Researcher: The target is a bacterial PaaI family thioesterase: MEELDSRYERIIRLRSDPSTFYALLGMRVEKLEEGRSCMALPVEKKHLNAGGVVHGGALASLADAAIAAALATLMDLQRESMITVEMKINYLAPVREGLVRAEGEVIQKGKSIAVGEACLYDAGGKMVAKATATFMIRQRA

The starting nanobody, with both chains numbered sequentially, is: QVQLVESGGGLVQAEGSLRLSCLVSGDVDFSFLIGWYRQAPGKQREFVARISSRGRAKYADSVRGRFTISKDNSKKTLYLQMGSLQPEDTAVYYCRLFYGQFYWGQGTQVTVSS

Predicted complex (target, then binder):
């Protein structure tokens, strides 16, 4: 029996719950595999800043979620938890409509610390943001 | 709409070989995680093999060394080369893809006679 496949279903289910931050923004899991993810955010008016472009906070939220989803594929979620310690993001181009995809990848994972990155693309495949983040991994009490 | 169609199943004698194919069609990224599952009569569906977007394969212990998973991205086709088949390999074999949600094929029957 493959524990990883059960893990994927759990990661997807937890991020599909309508009562969560993922649902609040409309983020969804599009792809998963060991150490990698793709999360999608269909752009809606609620995501736009006063200037009519997607708010940097929405993009940062998508980036953090994508890296976390990628890291989750490498963890025993019954015994371990994660917390974002730090994230840096650079905004490279505006997005006004359509879809944003964040491709998350774990760069390095130790027992307690993981480093990941996310590249964010618009519907046409243009990179609109790039993030690097550090996560702490802890054992559950 | 996404469709997965398995083929290549059939009746084979013990120690024989079969090659299964799974053709993927529709608006889906075939290069991401895809794999094979099987369900024997009266048993739960179980993992057989999967291959990542970067070509890394994983196998269930029961088939390691006997089965080889591969894919052809240009043909959007997943393969399972099954060797040294035994009666306990008798099952319906399914391919599965995740892209936004899980997609399953209808399955192909493999029967291994003693």

Modeller: Nothing is measured in a lab, so structures and outcomes alike are computed predictions.

Researcher: The first trial mutates the binder's Phe32 to Ala in CDR1, Ser52 to Asp in CDR2 and Tyr99 to Phe in CDR3. What happens?

Modeller: It is predicted to bind better and becomes the best design so far. Phe32 lies against the target's Lys31, Leu32, Glu33 and Arg36, while Ala keeps only Lys31. Asp52 sits closer against the target's Glu33 than Ser does, despite the shared charge. Phe99 still rests on the target's Glu30 and Lys31 but loses the hydrogen bond to Glu30. These contacts don't explain the gain.

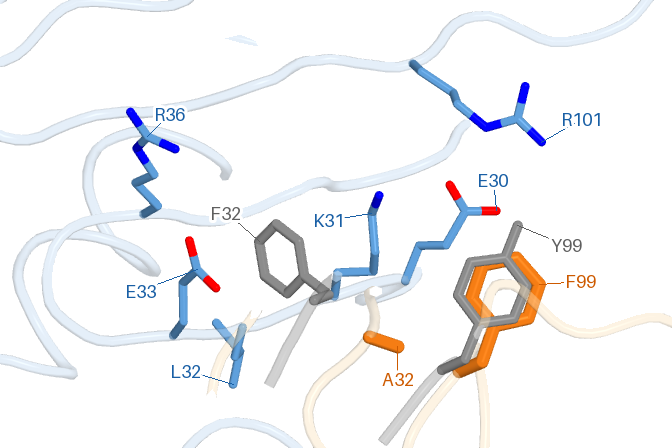
Phe32 to Ala and Tyr99 to Phe near the target's Glu30 to Glu33 and Arg36, with old side chains gray, new ones orange and target residues blue. Dashes in these pictures mark polar contacts in a single prediction; a bond that most other predictions lack is treated as absent in the text.

Researcher: On that design, what about Leu33 to Ala in CDR1, with Phe99 to Trp and Gly100 to Arg in CDR3?

Modeller: Predicted binding gets worse. Ala33 loses leucine's contact with the target's Tyr8, while Trp99 touches the same residues as Phe. Arg100 keeps the backbone hydrogen bond to the target's Glu30 and adds a salt bridge to it, but approaches the target's positive Arg28. Lost hydrophobic contact or repulsion could be responsible.

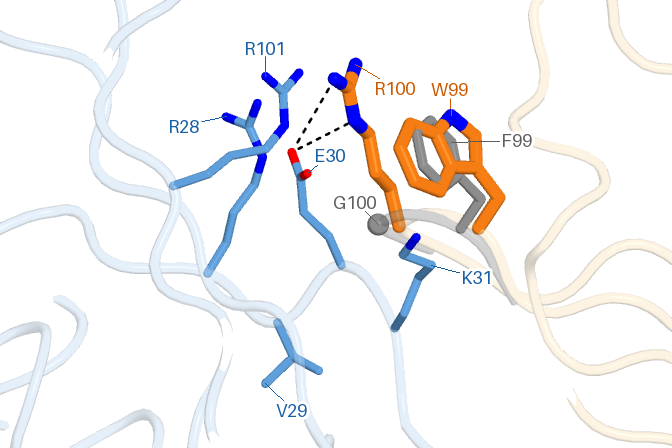
Gly100 to Arg and Phe99 to Trp beside the target's Arg28 to Lys31.

Researcher: And Ala32 to Ser, Phe99 to Thr and, in CDR2, Arg54 to Asn?

Modeller: That is predicted to bind far worse, with no reliable pose to inspect. In the best design so far, Arg54 forms a salt bridge with the target's Glu33 and lies along its Arg36. Asn is shorter and uncharged, and Thr99 has no ring to lay over the target's Glu30 and Lys31. Either loss might matter, as might the polar Ser32.

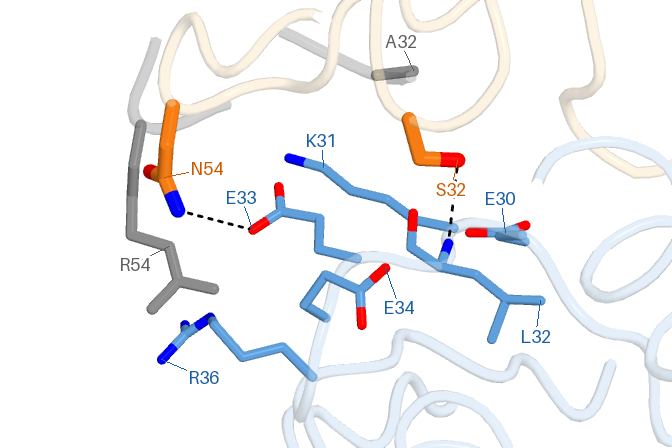
Arg54 to Asn and Ala32 to Ser, with the target's Glu30 to Glu34 and Arg36.

Researcher: How do Leu33 to Pro, Gly100 to Thr and Gln101 to Glu fare?

Modeller: The variant is predicted to bind much worse, and its placement is uncertain. Proline removes the leucine resting on the target's Tyr8 and restricts the backbone. Thr branches right beside the backbone that bonds to the target's Glu30, which might disturb that pairing. The binder's Gln101 has no consistent contact to lose.

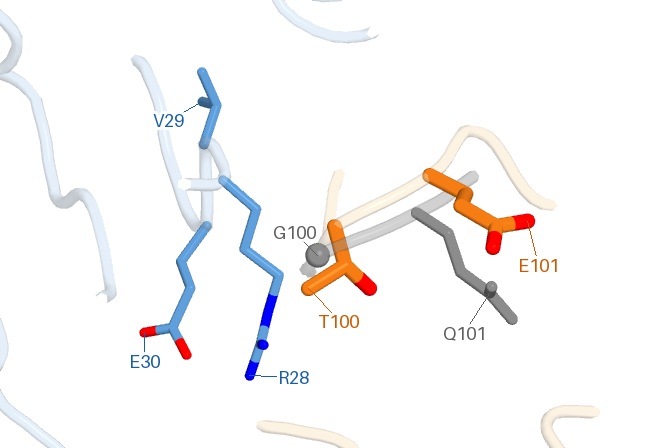
Gly100 to Thr and Gln101 to Glu near the target's Arg28, Val29 and Glu30.

Researcher: Suppose we combine Ala32 to Asn, Gly100 to Arg and, in CDR2, Lys58 to His?

Modeller: Far worse binding is predicted, without a dependable complex. The mutations replace Ala32 against the target's Lys31, Lys58 against its Leu4, and the glycine paired with its Glu30. Arg100 appears in both this loss and the earlier one, but never alone, so its share is unclear.

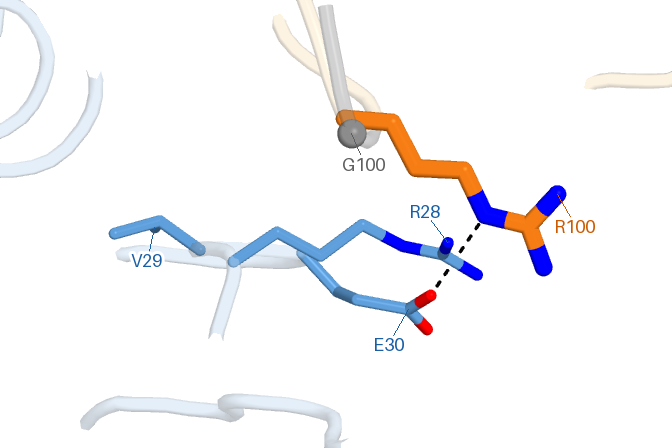
Gly100 to Arg, with the target's Arg28, Val29 and Glu30.

Researcher: What comes of Ala32 to Gln, Leu33 to Met and, in CDR3, Phe98 to Tyr?

Modeller: This is predicted to bind far worse, with no trustworthy pose. Phe98 nestles against the target's Ile12, Val29, Glu30 and Lys31, a partly hydrophobic site where an added hydroxyl might lack room or a partner. Met33 is more flexible than Leu and Gln32 bulkier than Ala, so there are several possible causes.

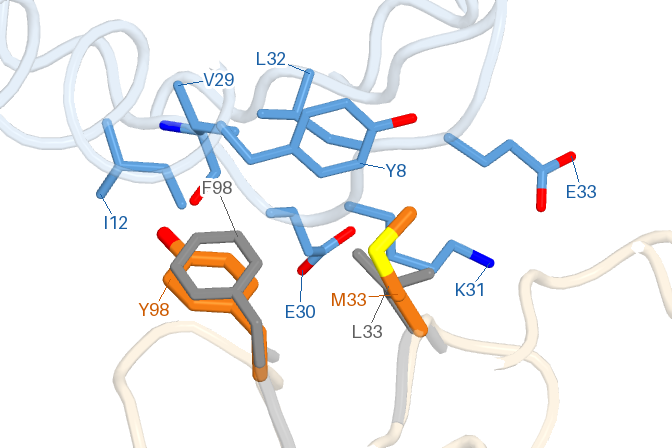
Phe98 to Tyr and Leu33 to Met, laid onto the earlier pose beside the target's Tyr8, Ile12 and Val29 to Glu33.

Researcher: What about Arg96 to Lys, Phe98 to Leu and Phe99 to Tyr, all in CDR3?

Modeller: The combination is predicted to bind better and is now the best design so far. Leu98 keeps the target's Ile12 and trades Val29, Glu30 and Lys31 for Tyr8 and Leu32, a more hydrophobic setting that may suit it. Lys96 holds the salt bridge to the target's Asp5 but drops the one to Glu9, and the restored Tyr99 rests on the target's Lys31. Elsewhere, the binder's Ser31 gains a hydrogen bond to that lysine, and its Lys58 a salt bridge to the target's Glu34. No single mutation can take the credit.

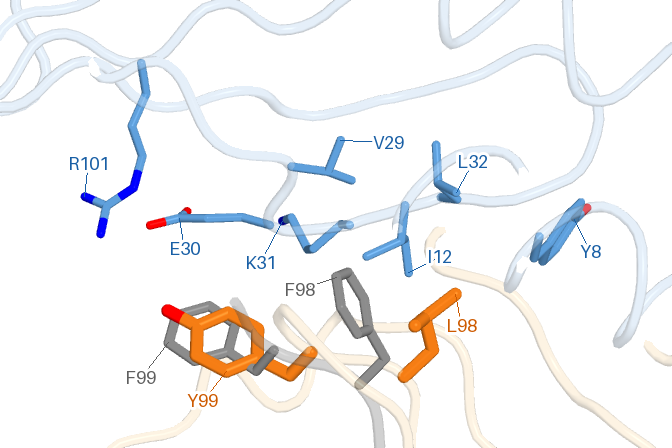
Phe98 to Leu and Phe99 to Tyr among the target's Tyr8, Ile12 and Val29 to Leu32.

Researcher: From there, how do Leu33 to Gln and Arg54 to Gly do?

Modeller: They are predicted to bind far worse. Gln33 hydrogen bonds to the backbone of the target's Leu32 but gives up the contact with Tyr8. Gly54 loses arginine's salt bridges to the target's Glu33 and Glu105, along with its contact with Arg36. The new polar contacts, including a salt bridge from the binder's Arg50 to the target's Asp5, apparently cannot compensate.

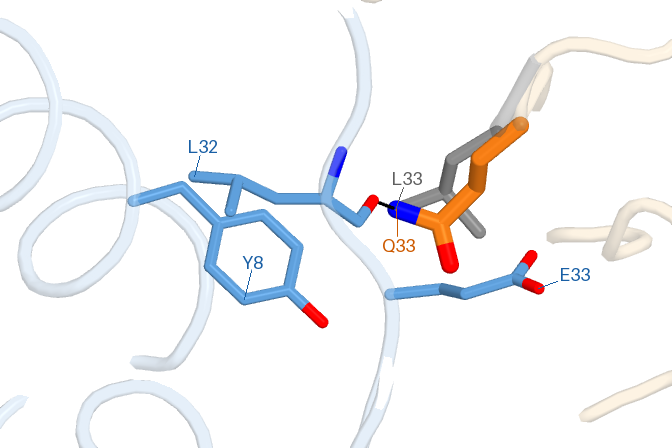
Leu33 to Gln near the target's Tyr8, Leu32 and Glu33.

Researcher: And Leu33 to Ser, with Arg50 to Asp and Arg54 to Lys in CDR2?

Modeller: Binding is predicted to be much worse, and no convincing pose emerges. Lys54 preserves the charge, but Ser33 removes the hydrophobic side chain facing the target's Tyr8. Asp50 replaces an arginine lying on the target's Leu4 and puts negative charge near its Asp5 and Glu34. We therefore can't tell whether Lys54 alone would be tolerated.

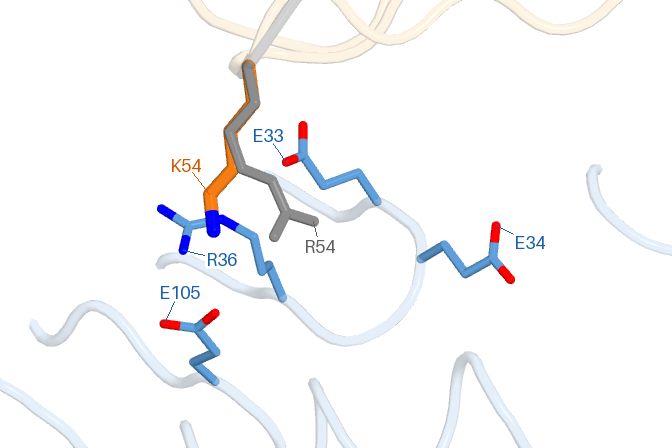
Arg54 to Lys, laid onto the earlier pose with the target's Glu33, Glu34, Arg36 and Glu105.

Researcher: What do Asp52 to Pro and Leu98 to Val give?

Modeller: A design predicted to bind far worse. Val98 loses the target's Tyr8 and Leu32 and only grazes Ile12, Glu30 and Lys31, suggesting that it is too short for the site. Pro52 removes a like-charge pairing with the target's Glu33, but also most of that contact, and it could reshape CDR2.

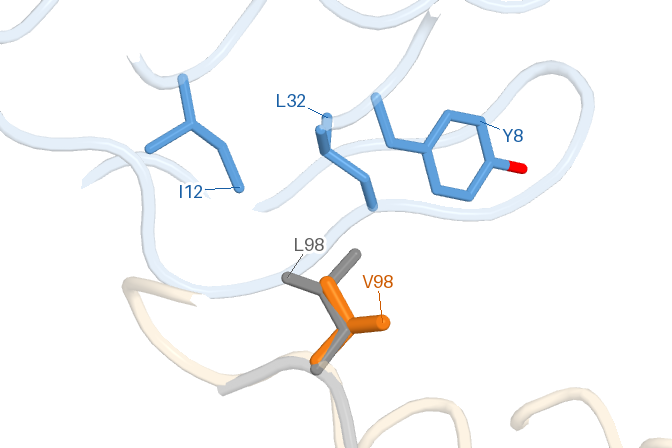
Leu98 to Val facing the target's Tyr8, Ile12 and Leu32.

Researcher: How about Ser31 to Arg and Leu33 to Arg in CDR1, plus Leu98 to Val?

Modeller: The prediction is far worse binding, with the pose unresolved. Ser31 hydrogen bonds to the target's Lys31, which could repel an arginine. The other mutations replace both leucines touching the target's Tyr8, one with a charged side chain and one with a shorter one, plausibly undoing that hydrophobic cluster.

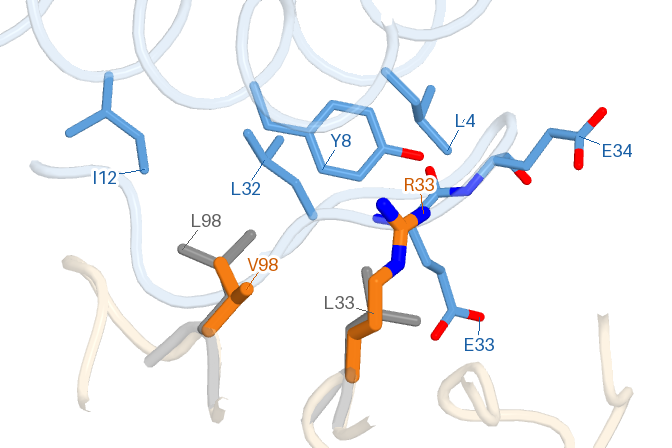
Leu98 to Val and Leu33 to Arg, laid onto the earlier pose near the target's Tyr8, Ile12 and Leu32.

Researcher: Take Arg56 to His in CDR2, with Gly100 to Ser and Phe102 to Val in CDR3. What changes?

Modeller: It is predicted to bind much worse and cannot be placed reliably. Phe102 covers the target's Tyr8 and Glu9, and Val would offer less surface. Arg56 only brushes the target's Glu34, and Ser100 could in principle retain the backbone bond to its Glu30. Losing the ring is a reasonable but unproven explanation.

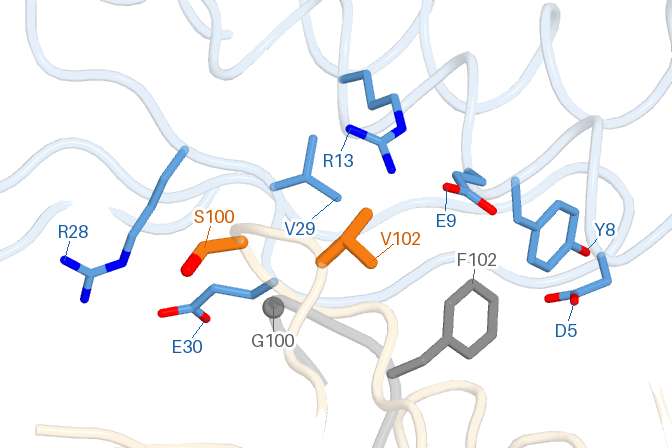
Gly100 to Ser and Phe102 to Val, with the target's Tyr8, Glu9 and Arg28 to Glu30.

Researcher: And Arg54 to Asp with Lys58 to Leu?

Modeller: That pair is predicted to bind far worse, leaving no credible pose. Arg54 pairs with the target's Glu33 and Glu105, and Lys58 with its Glu34. Reversing one charge and removing the other probably makes CDR2 a poor match for this acidic patch.

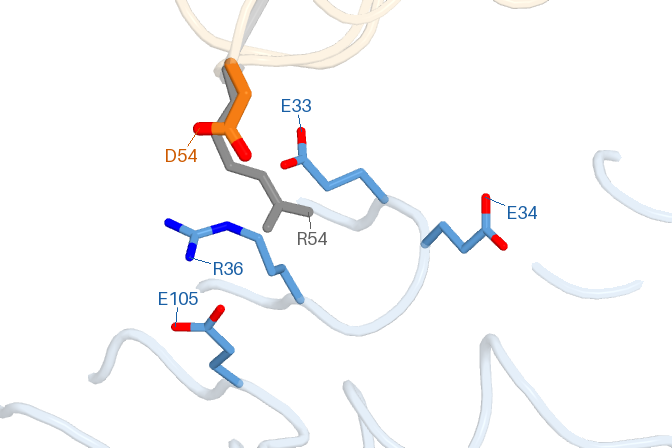
Arg54 to Asp, laid onto the earlier pose beside the target's Glu33, Glu34, Arg36 and Glu105.

Researcher: What about Arg50 to Gln with Lys58 to Arg?

Modeller: Predicted binding is about the same, so the best design so far stays. Arg58 keeps the salt bridge to the target's Glu34, while Gln50 loosens the contact with its Leu4. Either positive side chain seems to serve at position 58, and Arg50 looks dispensable in this pairing.

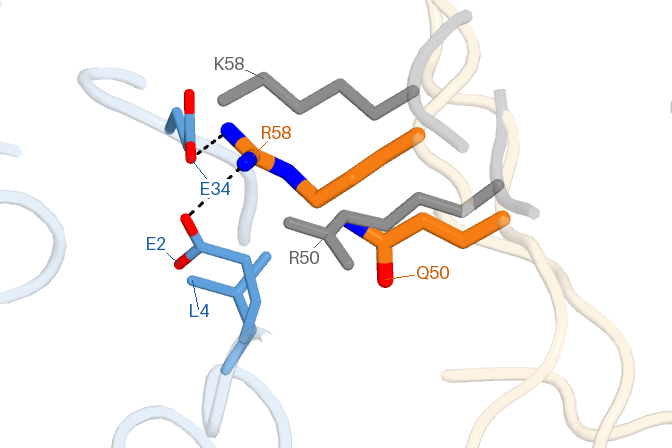
Lys58 to Arg and Arg50 to Gln near the target's Glu2, Leu4 and Glu34.

Researcher: How do Ala32 to Asn, Lys58 to His and Leu98 to Phe turn out?

Modeller: They are predicted to bind far worse, with no settled pose. His58, mostly uncharged, would probably lose the salt bridge to the target's Glu34. Phe98 is compatible with a modelled interface in earlier designs, whereas Asn32 and His58 also appear together in another large loss. That casts suspicion on the pair without separating them.

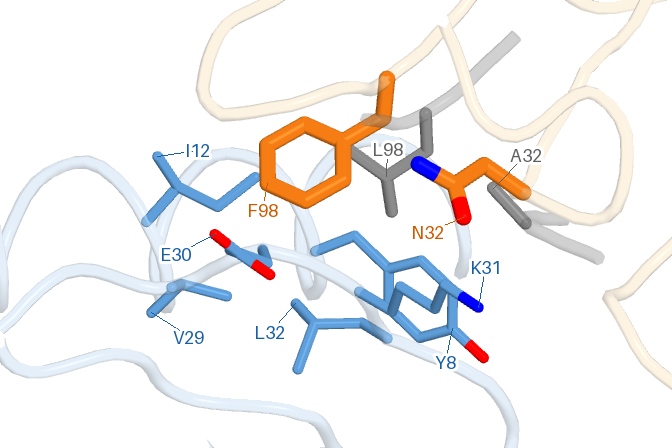
Leu98 to Phe and Ala32 to Asn, with the target's Tyr8, Ile12 and Val29 to Leu32.

Researcher: What happens with Arg56 to Ile and Gly100 to Phe?

Modeller: This is predicted to bind better and becomes the best design so far. Phe100 keeps the backbone hydrogen bond to the target's Glu30 and spreads its ring over Arg28, Val29, Glu30 and Ala40. Ile56 makes no lasting contact, and the binder's Tyr99 leaves the target's Lys31. The added surface is the likelier cause, though the mutations come together. An uncharged ring may fit this strand in a way that Arg, Thr and Ser do not.

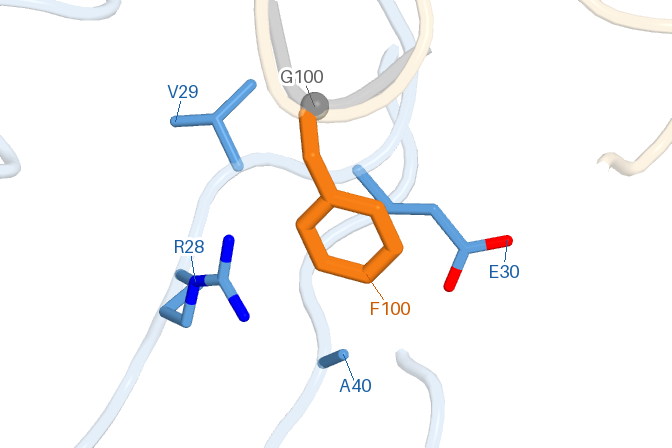
Gly100 to Phe against the target's Arg28, Val29, Glu30 and Ala40.

Researcher: Which design is best overall?

Modeller: That one, predicted to bind far better than the start. It carries Phe32 to Ala, Ser52 to Asp, Arg56 to Ile, Arg96 to Lys, Phe98 to Leu and Gly100 to Phe, with Tyr99 restored.

Its sequence is: QVQLVESGGGLVQAEGSLRLSCLVSGDVDFSALIGWYRQAPGKQREFVARIDSRGIAKYADSVRGRFTISKDNSKKTLYLQMGSLQPEDTAVYYCKLLYFQFYWGQGTQVTVSS

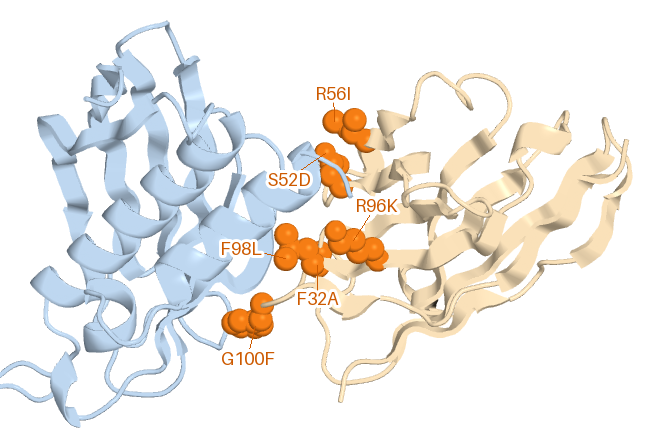
The whole final complex, with the target pale blue, the binder pale orange and side chains that differ from the start as orange spheres.

Researcher: So what does this target want from a binder?

Modeller: The predictions favor hydrophobic cover for the target's Tyr8, Ile12 and Leu32, supplied by the binder's Leu33, Leu98 and Phe102. They also favor a backbone pairing with the target's Glu30, with a ring at binder position 100 and another at 99. Positive side chains suit the acidic surroundings: the binder's Lys96 meets the target's Asp5, and Lys or Arg at 58 meets its Glu34. Keep the binder's Arg54 too, since every variant replacing it fares far worse, although the final model shows it against the target's Arg36 without its earlier salt bridges.

The predictions argue against replacing Leu33, shortening Leu98 to Val, putting polar residues at binder position 32, or placing acids at 50 or 54. Because every trial combines mutations, these are patterns across designs rather than isolated effects.